The surface this nanobody covers on its target, a bacterial PIN domain nuclease, is part helix and part loop. The helices supply mostly hydrophobic side chains, while the loops add charged and polar groups and some accessible backbone.

The target sequence: MKLLLDTHAFLWFIAGDAQLDSHARQLIEDLGNERYLSVASVWEITVKSSLGRLTVPTPPSVLIRDHVWANAIEVLAIVSEHLDVLHGLPYHHKDPFDRLMIAQAIHEGLVLITKDQAFSTAAPAPKPNRWAARV

The starting nanobody (VHH): EVKLVESGGGLVQPGGSLRLSCAASGSTSRIDIMGWYRQTPGKQRDLVADINTDGIINYGDSVKGRFTISRDNTKNTVYLQMNSLKPEDTAVYYCYGEAWYGIKYWGQGTQVTVSS

Co-folded model of the target and the binder:
Amino acid sequence: MKLLLDTHAFLWFIAGDAQLDSHARQLIEDLGNERYLSVASVWEITVKSSLGRLTVPTPPSVLIRDHVWANAIEVLAIVSEHLDVLHGLPYHHKDPFDRLMIAQAIHEGLVLITKDQAFSTAAPAPKPNRWAARV
Amino acid sequence: EVKLVESGGGLVQPGGSLRLSCAASGSTSRIDIMGWYRQTPGKQRDLVADINTDGIINYGDSVKGRFTISRDNTKNTVYLQMNSLKPEDTAVYYCYGEAWYGIKYWGQGTQVTVSS
């Protein structure tokens, strides 16, 4: 499978925290799967850290680089085709980072790993709200 | 393991004031952000206010100018002073803590009711 980790899934994975569902962790750890982290998540971590809204133990650039390398995660760039999909998404999601990652998952045929649920086999959900973590 | 314990909710008349407090206990060294969310039945939890250990504050739009958040880092306690209360402020108020890596903790909630 080709997995796209959302920002929280990535952070909780590298933290080793139980808030990441055990099934999602198993999918991410399976060497038969491909793992992607969007540049949108890199941007989100950087912005939130700079605003004091997210704390991590090292500078965000170091944290991301080290864990991306250590876990064989590919960083997924943003291309215009992703933005075309984003333009057509319903506005059920207000978070621009989540909306972009959903669009990337749709276009690239990735399974988005989110707090709400892990999808092991499905194409990206047709409704963006199913991909967003809500507490 | 972190536990958040709220206090100070209750019934108040419109225009009145309440002060909420929330104490964090347990392995609290990694709790950077503390604050409050509120929820009315059938709606999502909305940010009321949060504050980090450096004193950087964020308020929800509907409470700006009426509510004040403060924090005592030595007691791991956050306070919410709610002034000029309106009936629309009626909700369950949840204490919220965020540790490193965005790991989240929630209190059990305290009811605030603004009614004549």
């Amino acid at each position: 499978m080709k997995l796209l980790l959302d920002t929280h899934a990535f952070l909780w994975f590298i933290a080793g925290d139980a808030q990441l569902d055990s099934h999602a962790r198993q999918l991410i750890e399976d060497l038969g799967n491909e793992r992607y982290l969007s540049v949108a998540s890199v941007w989100e971590i950087t912005v939130k850290s700079s605003l004091g809204r997210l704390t991590v133990p090292t500078p965000p650039s170091v944290l991301i680089r080290d864990h991306v390398w250590a876990n064989a995660i590919e960083v997924l760039a943003i291309v215009s085709e992703h933005l075309d999909v984003l333009h057509g998404l319903p506005y059920h999601h207000k978070d621009p980072f989540d909306r972009l990652m959903i669009a990337q998952a749709i276009h690239e045929g990735l399974v988005l790993i989110t707090k709400d649920q892990a999808f092991s086999t499905a194409a990206p959900a047709p409704k963006p709200n199913r991909w967003a973590a809500r507490v | 393991e972190v536990k958040l314990v709220e206090s100070g909710g209750g019934l108040v008349q419109p225009g009145g004031s309440l002060r909420l407090s929330c104490a964090a206990s347990g392995s609290t060294s990694r709790i950077d952000i503390m604050g409050w969310y509120r929820q009315t039945p059938g709606k999502q939890r909305d940010l009321v206010a949060d504050i980090n250990t450096d004193g950087i504050i964020n308020y929800g739009d509907s409470v700006k100018g009426r509510f004040t958040i403060s924090r005592d880092n030595t007691k791991n306690t956050v306070y919410l002073q709610m002034n000029s209360l309106k009936p629309e402020d009626t909700a369950v108020y949840y204490c919220y803590g965020e540790a490193w890596y965005g790991i989240k903790y929630w209190g059990q909630g305290t009811q605030v009711t603004v009614s004549s």

Residues are numbered sequentially along each chain, without an antibody numbering scheme. All structures and effects described here come from computational prediction, and none has been confirmed by experiment.

At the start, the binder's CDR1 loop meets target R53 and T55. Its CDR3 loop lies across target L11, W12, I14 and A15, reaching D17 and Q19 as well as T55 and P57. Each mutant is made from the parent sequence, meaning the best design so far, and is compared with it.

Binder I103, in CDR3, rests against target D17. What happens when I103S puts a small polar side chain there?

Result: The edit is predicted to be strongly deleterious, and the mutant has no reliable placement on the target. Although serine might seem a natural partner for aspartate, the nonpolar bulk of isoleucine probably matters more.

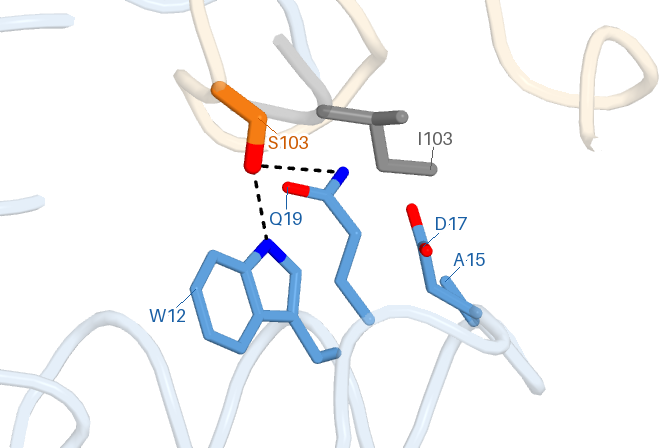
Binder edit I103S, with the old side chain in gray, the new one in orange, and target W12, A15, D17 and Q19 in blue. Here and below, any dashes link polar atoms that lie close in one sampled model; a bond that most other predictions lack is treated as absent in the text.

In CDR2, binder N58 only grazes target R53. How does N58D, which places a negative charge near that arginine, fare?

Result: This is a far poorer predicted binder, with no dependable pose. The slight original contact does not explain so large a loss.

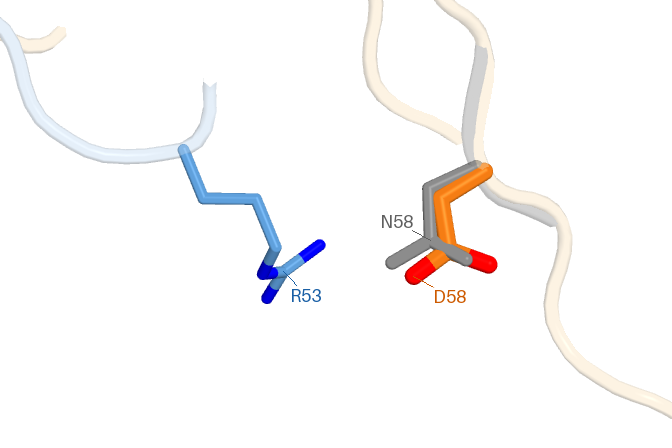
N58D laid onto the parent's pose, near target R53.

Back at binder I103 and its contact with target D17, what does trimming a single carbon with I103V do?

Result: The edit is predicted to be neutral, so the parent sequence keeps isoleucine. Valine still leans on D17, which suggests that a slightly smaller branched hydrocarbon can do the same job.

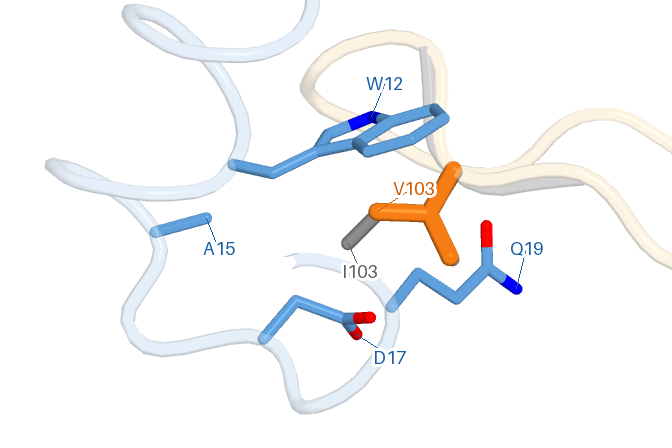
I103V among target W12, A15, D17 and Q19.

Binder I33, in CDR1, lies against target R53. What comes of I33M, which is still hydrophobic but longer and unbranched?

Result: The mutant is a much poorer predicted binder and cannot be placed with confidence. The compact shape of isoleucine may support the arginine, or CDR1 itself, in a way that flexible methionine does not.

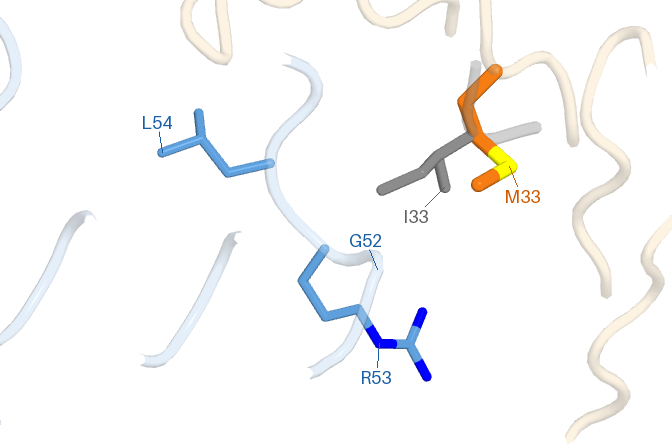
I33M beside target G52, R53 and L54.

Next door, binder D32 sits against target T55 and hydrogen bonds to it. What is the effect of D32H, which trades the acid for a mostly uncharged ring?

Result: The edit is predicted to be beneficial, and H32 enters the parent sequence. Histidine loses the hydrogen bond and only brushes target G52 and T55, but binder Y101 gains a contact with target V56. Shedding the negative charge may help, as may a small resettling of CDR3.

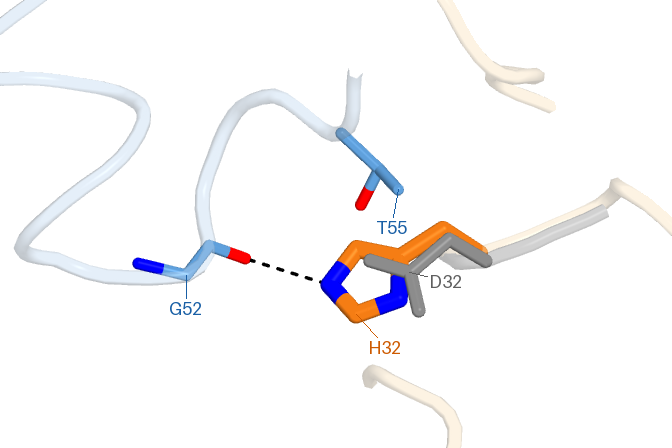
D32H with target G52 and T55.

Threonine has nearly the shape of valine, with a hydroxyl replacing one methyl. How does I103T do where the binder's isoleucine meets target D17?

Result: A strongly deleterious effect is predicted, and no convincing pose emerges. Since valine was tolerated, albeit before D32H, polarity is a likelier cause than size.

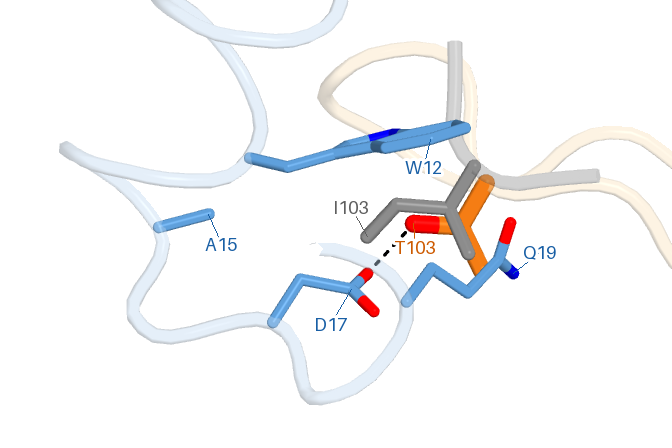
I103T near target W12, A15, D17 and Q19.

Binder Y101 nestles among target I14, A15, V56 and P57, and its backbone hydrogen bonds to the backbone of T55. What if Y101F removes its hydroxyl?

Result: The mutant is a poorer predicted binder. Phenylalanine keeps those contacts, also touches target L63 and makes a backbone hydrogen bond to target W12, so the contacts do not account for the decline. The hydroxyl may suit a partly solvated edge of this patch.

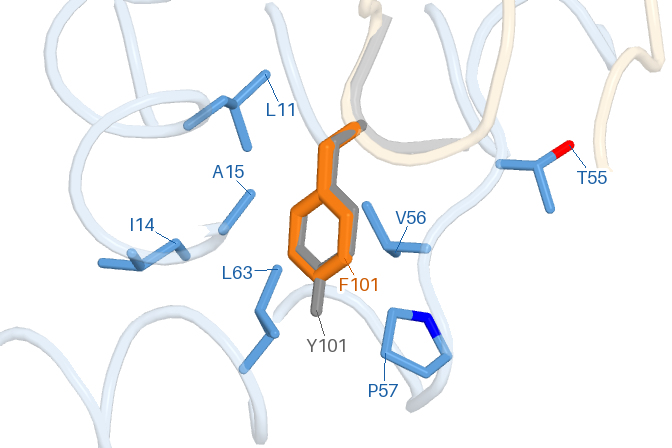
Y101F surrounded by target L11, I14, A15, T55, V56, P57 and L63.

Binder N58 makes only glancing contact with target R53. Does an aromatic ring, introduced by N58F, change the picture?

Result: The predicted effect is neutral, and N58 stays. The ring does settle against R53, but binder Y101 loses touch with target V56, and the two changes may offset each other.

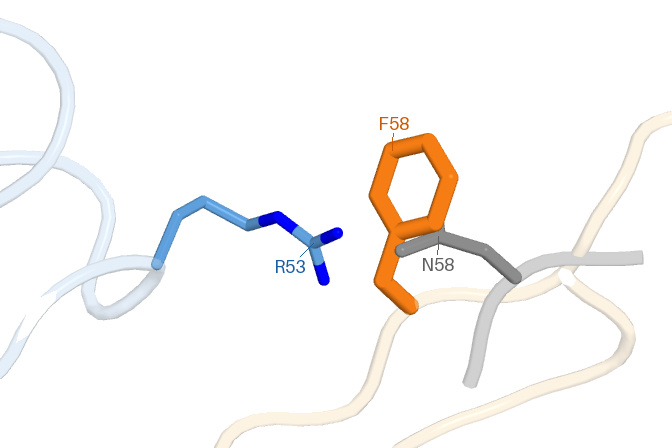
N58F next to target R53.

What about I103F, which replaces the binder's isoleucine against target D17 with a larger hydrophobic side chain?

Result: The edit is predicted to be highly deleterious, leaving the binding pose uncertain. Being nonpolar is evidently not enough. Taken with serine, valine and threonine, this points to a position that needs a modestly sized aliphatic group.

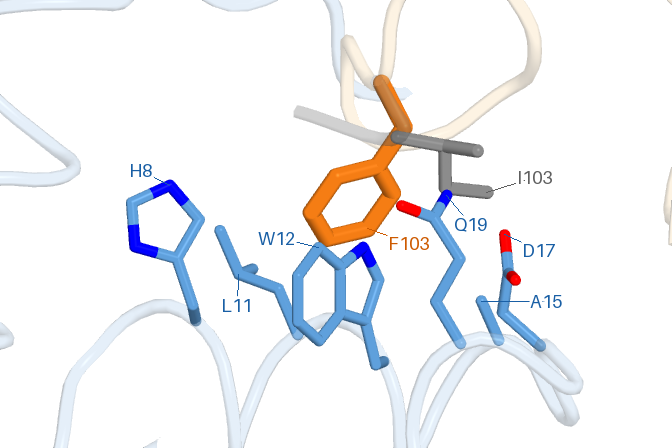
I103F with target H8, L11, W12, A15, D17 and Q19.

Binder Y105, at the end of CDR3, has no consistent contact with the target. What follows when Y105S takes away its ring?

Result: A poorer predicted binder. Serine makes no lasting contact either, while binder Y101 parts from target V56 and the backbone of binder G102 loses its hydrogen bond to target W12. The tyrosine may act indirectly, holding CDR3 in shape.

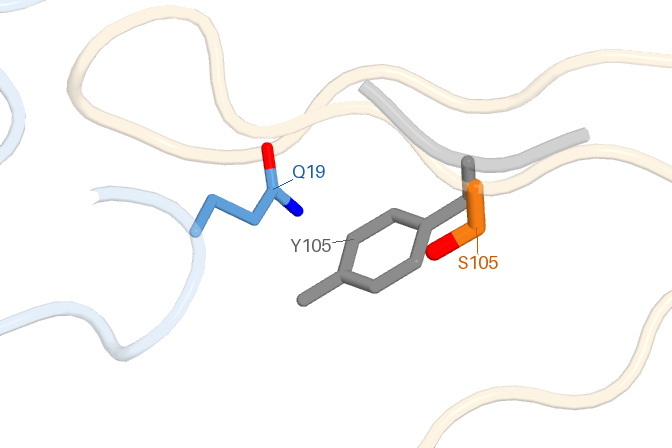
Y105S and target Q19.

At the same binder position, still without a regular partner on the target, how does Y105F fare by keeping the ring and dropping only the hydroxyl?

Result: This too is predicted to be deleterious. Phenylalanine gains no stable contact, and binder Y101 again loses target V56. The neutral N58F mutant also lost that contact, so it is at most a partial explanation, but the loop seems to prefer the whole tyrosine.

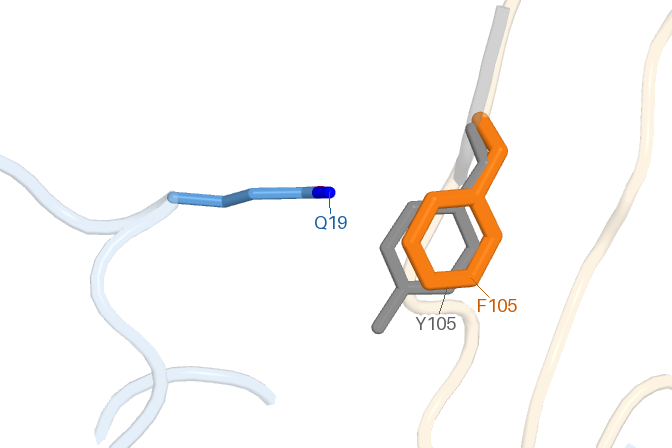
Y105F shown with target Q19.

Earlier in CDR3, binder E98 just reaches target R53. What does E98G do by removing the side chain altogether?

Result: The mutant is a poorer predicted binder. Glycine does not engage the target, and the contacts from binder Y101 to target V56 and from binder G102 to target W12 both disappear. A looser loop is a plausible cause, perhaps along with lost attraction to the arginine.

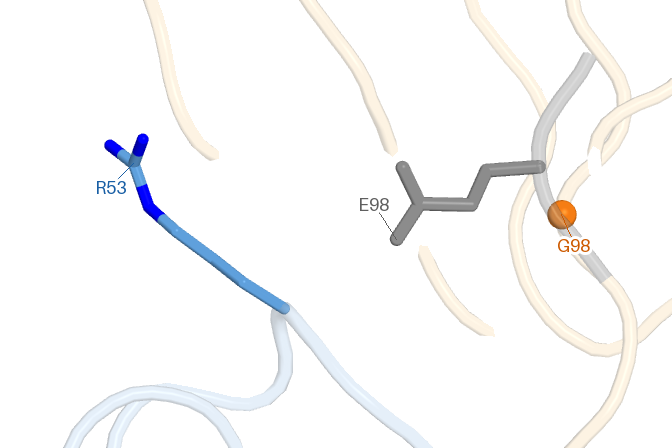
E98G near target R53.

Binder N52, in CDR2, lightly touches target G52. What happens when N52H swaps its amide for a bulkier ring?

Result: The prediction is strongly deleterious, with no trustworthy pose for the complex. There may be too little room for histidine against this target loop, though the light original contact cannot establish that.

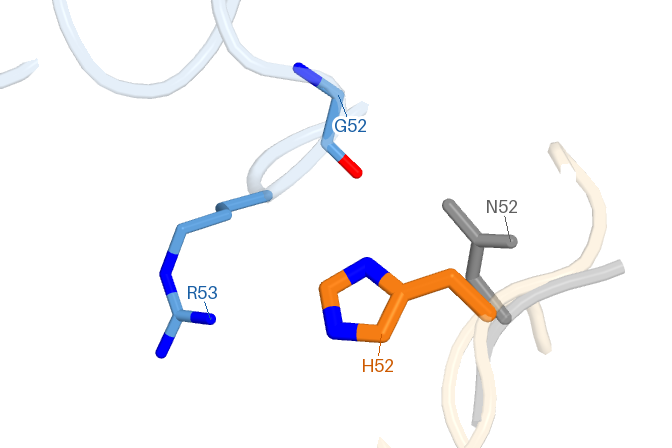
Binder N52H laid onto the parent's pose, beside target G52 and R53.

Binder K104 hydrogen bonds to target H8 and, through its backbone, to target Q19. How does the charge reversal K104D play out?

Result: It gives a far poorer predicted binder that finds no clear position on the target. Aspartate is probably too short to reach H8 as lysine does, and its charge may be unwelcome near target D17.

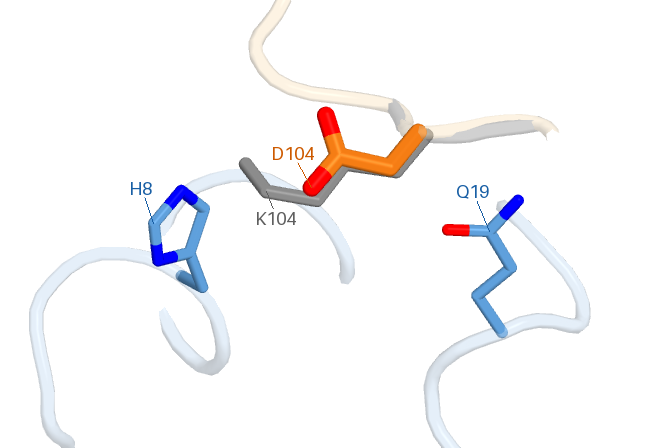
K104D laid onto the parent's pose, with target H8 and Q19.

Binder H32 skims target G52 and T55. What does H32N, with its smaller amide side chain, make of this spot?

Result: The mutant is a better predicted binder and becomes the parent sequence. Asparagine rests against T55 and hydrogen bonds to it, as the original aspartate did, and adds a hydrogen bond to the backbone of G52. It likely beats both earlier residues because it combines the size of aspartate with a neutral group that can donate hydrogen bonds as well as accept them.

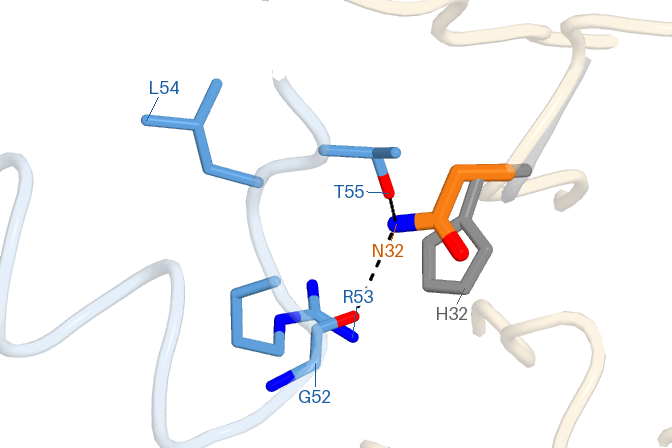
H32N alongside target G52, R53, L54 and T55.

Binder G102 uses its backbone to hydrogen bond to target W12. What is the effect of adding a methyl group with G102A?

Result: The edit is predicted to be beneficial and is carried forward. Alanine keeps the same hydrogen bond and gains no new partner, so the contacts leave the improvement unexplained. Because alanine allows fewer backbone conformations than glycine, it may steady CDR3 in its bound shape.

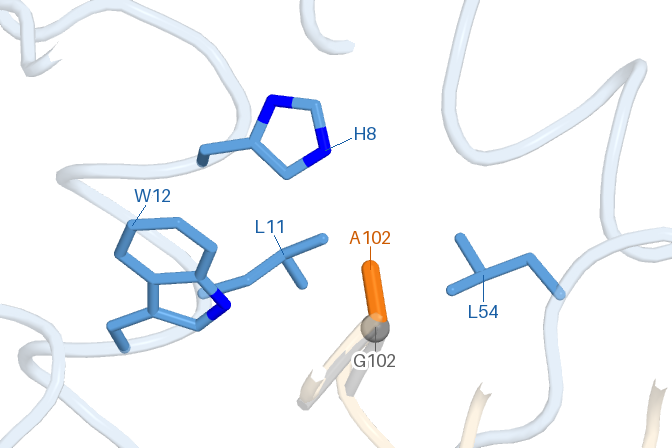
G102A with target H8, L11, W12 and L54.

The best design overall is D32N/G102A relative to the starting nanobody. It is a far better predicted binder than the start, although confidence in its modelled interface is only moderate.

The final sequence: EVKLVESGGGLVQPGGSLRLSCAASGSTSRINIMGWYRQTPGKQRDLVADINTDGIINYGDSVKGRFTISRDNTKNTVYLQMNSLKPEDTAVYYCYGEAWYAIKYWGQGTQVTVSS

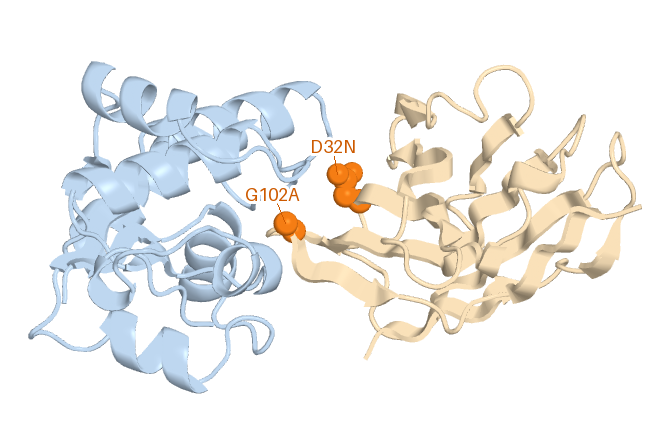
The whole final complex, with the target in pale blue, the binder in pale orange and the side chains changed by D32N/G102A as orange spheres.

So what does this target want from a binder? The predictions favor a CDR3 that sets a tyrosine, Y101, into the hydrophobic patch of target L11, I14, A15, V56 and P57, with binder W100 alongside on target T55 and P57. The backbone of that loop supplies hydrogen bonds to target W12, Q19 and T55. Around this core, the favored binder residues are alanine over glycine at 102, isoleucine or valine at 103, and lysine over aspartate at 104.

Along the target loop from G52 to T55, the predictions favor small neutral amides. Binder N32 and N52 both hydrogen bond to the backbone of target G52 in the final model, while target R53 lies against binder I33 and forms a salt bridge with binder D50.

The binder edits they disfavor most are a small polar residue or phenylalanine at 103, aspartate at 58 or 104, methionine at 33 and histidine at 52. They also argue for keeping the hydroxyl of binder Y101, and against paring down binder E98 or Y105, which hardly meet the target but may shape the loop that does.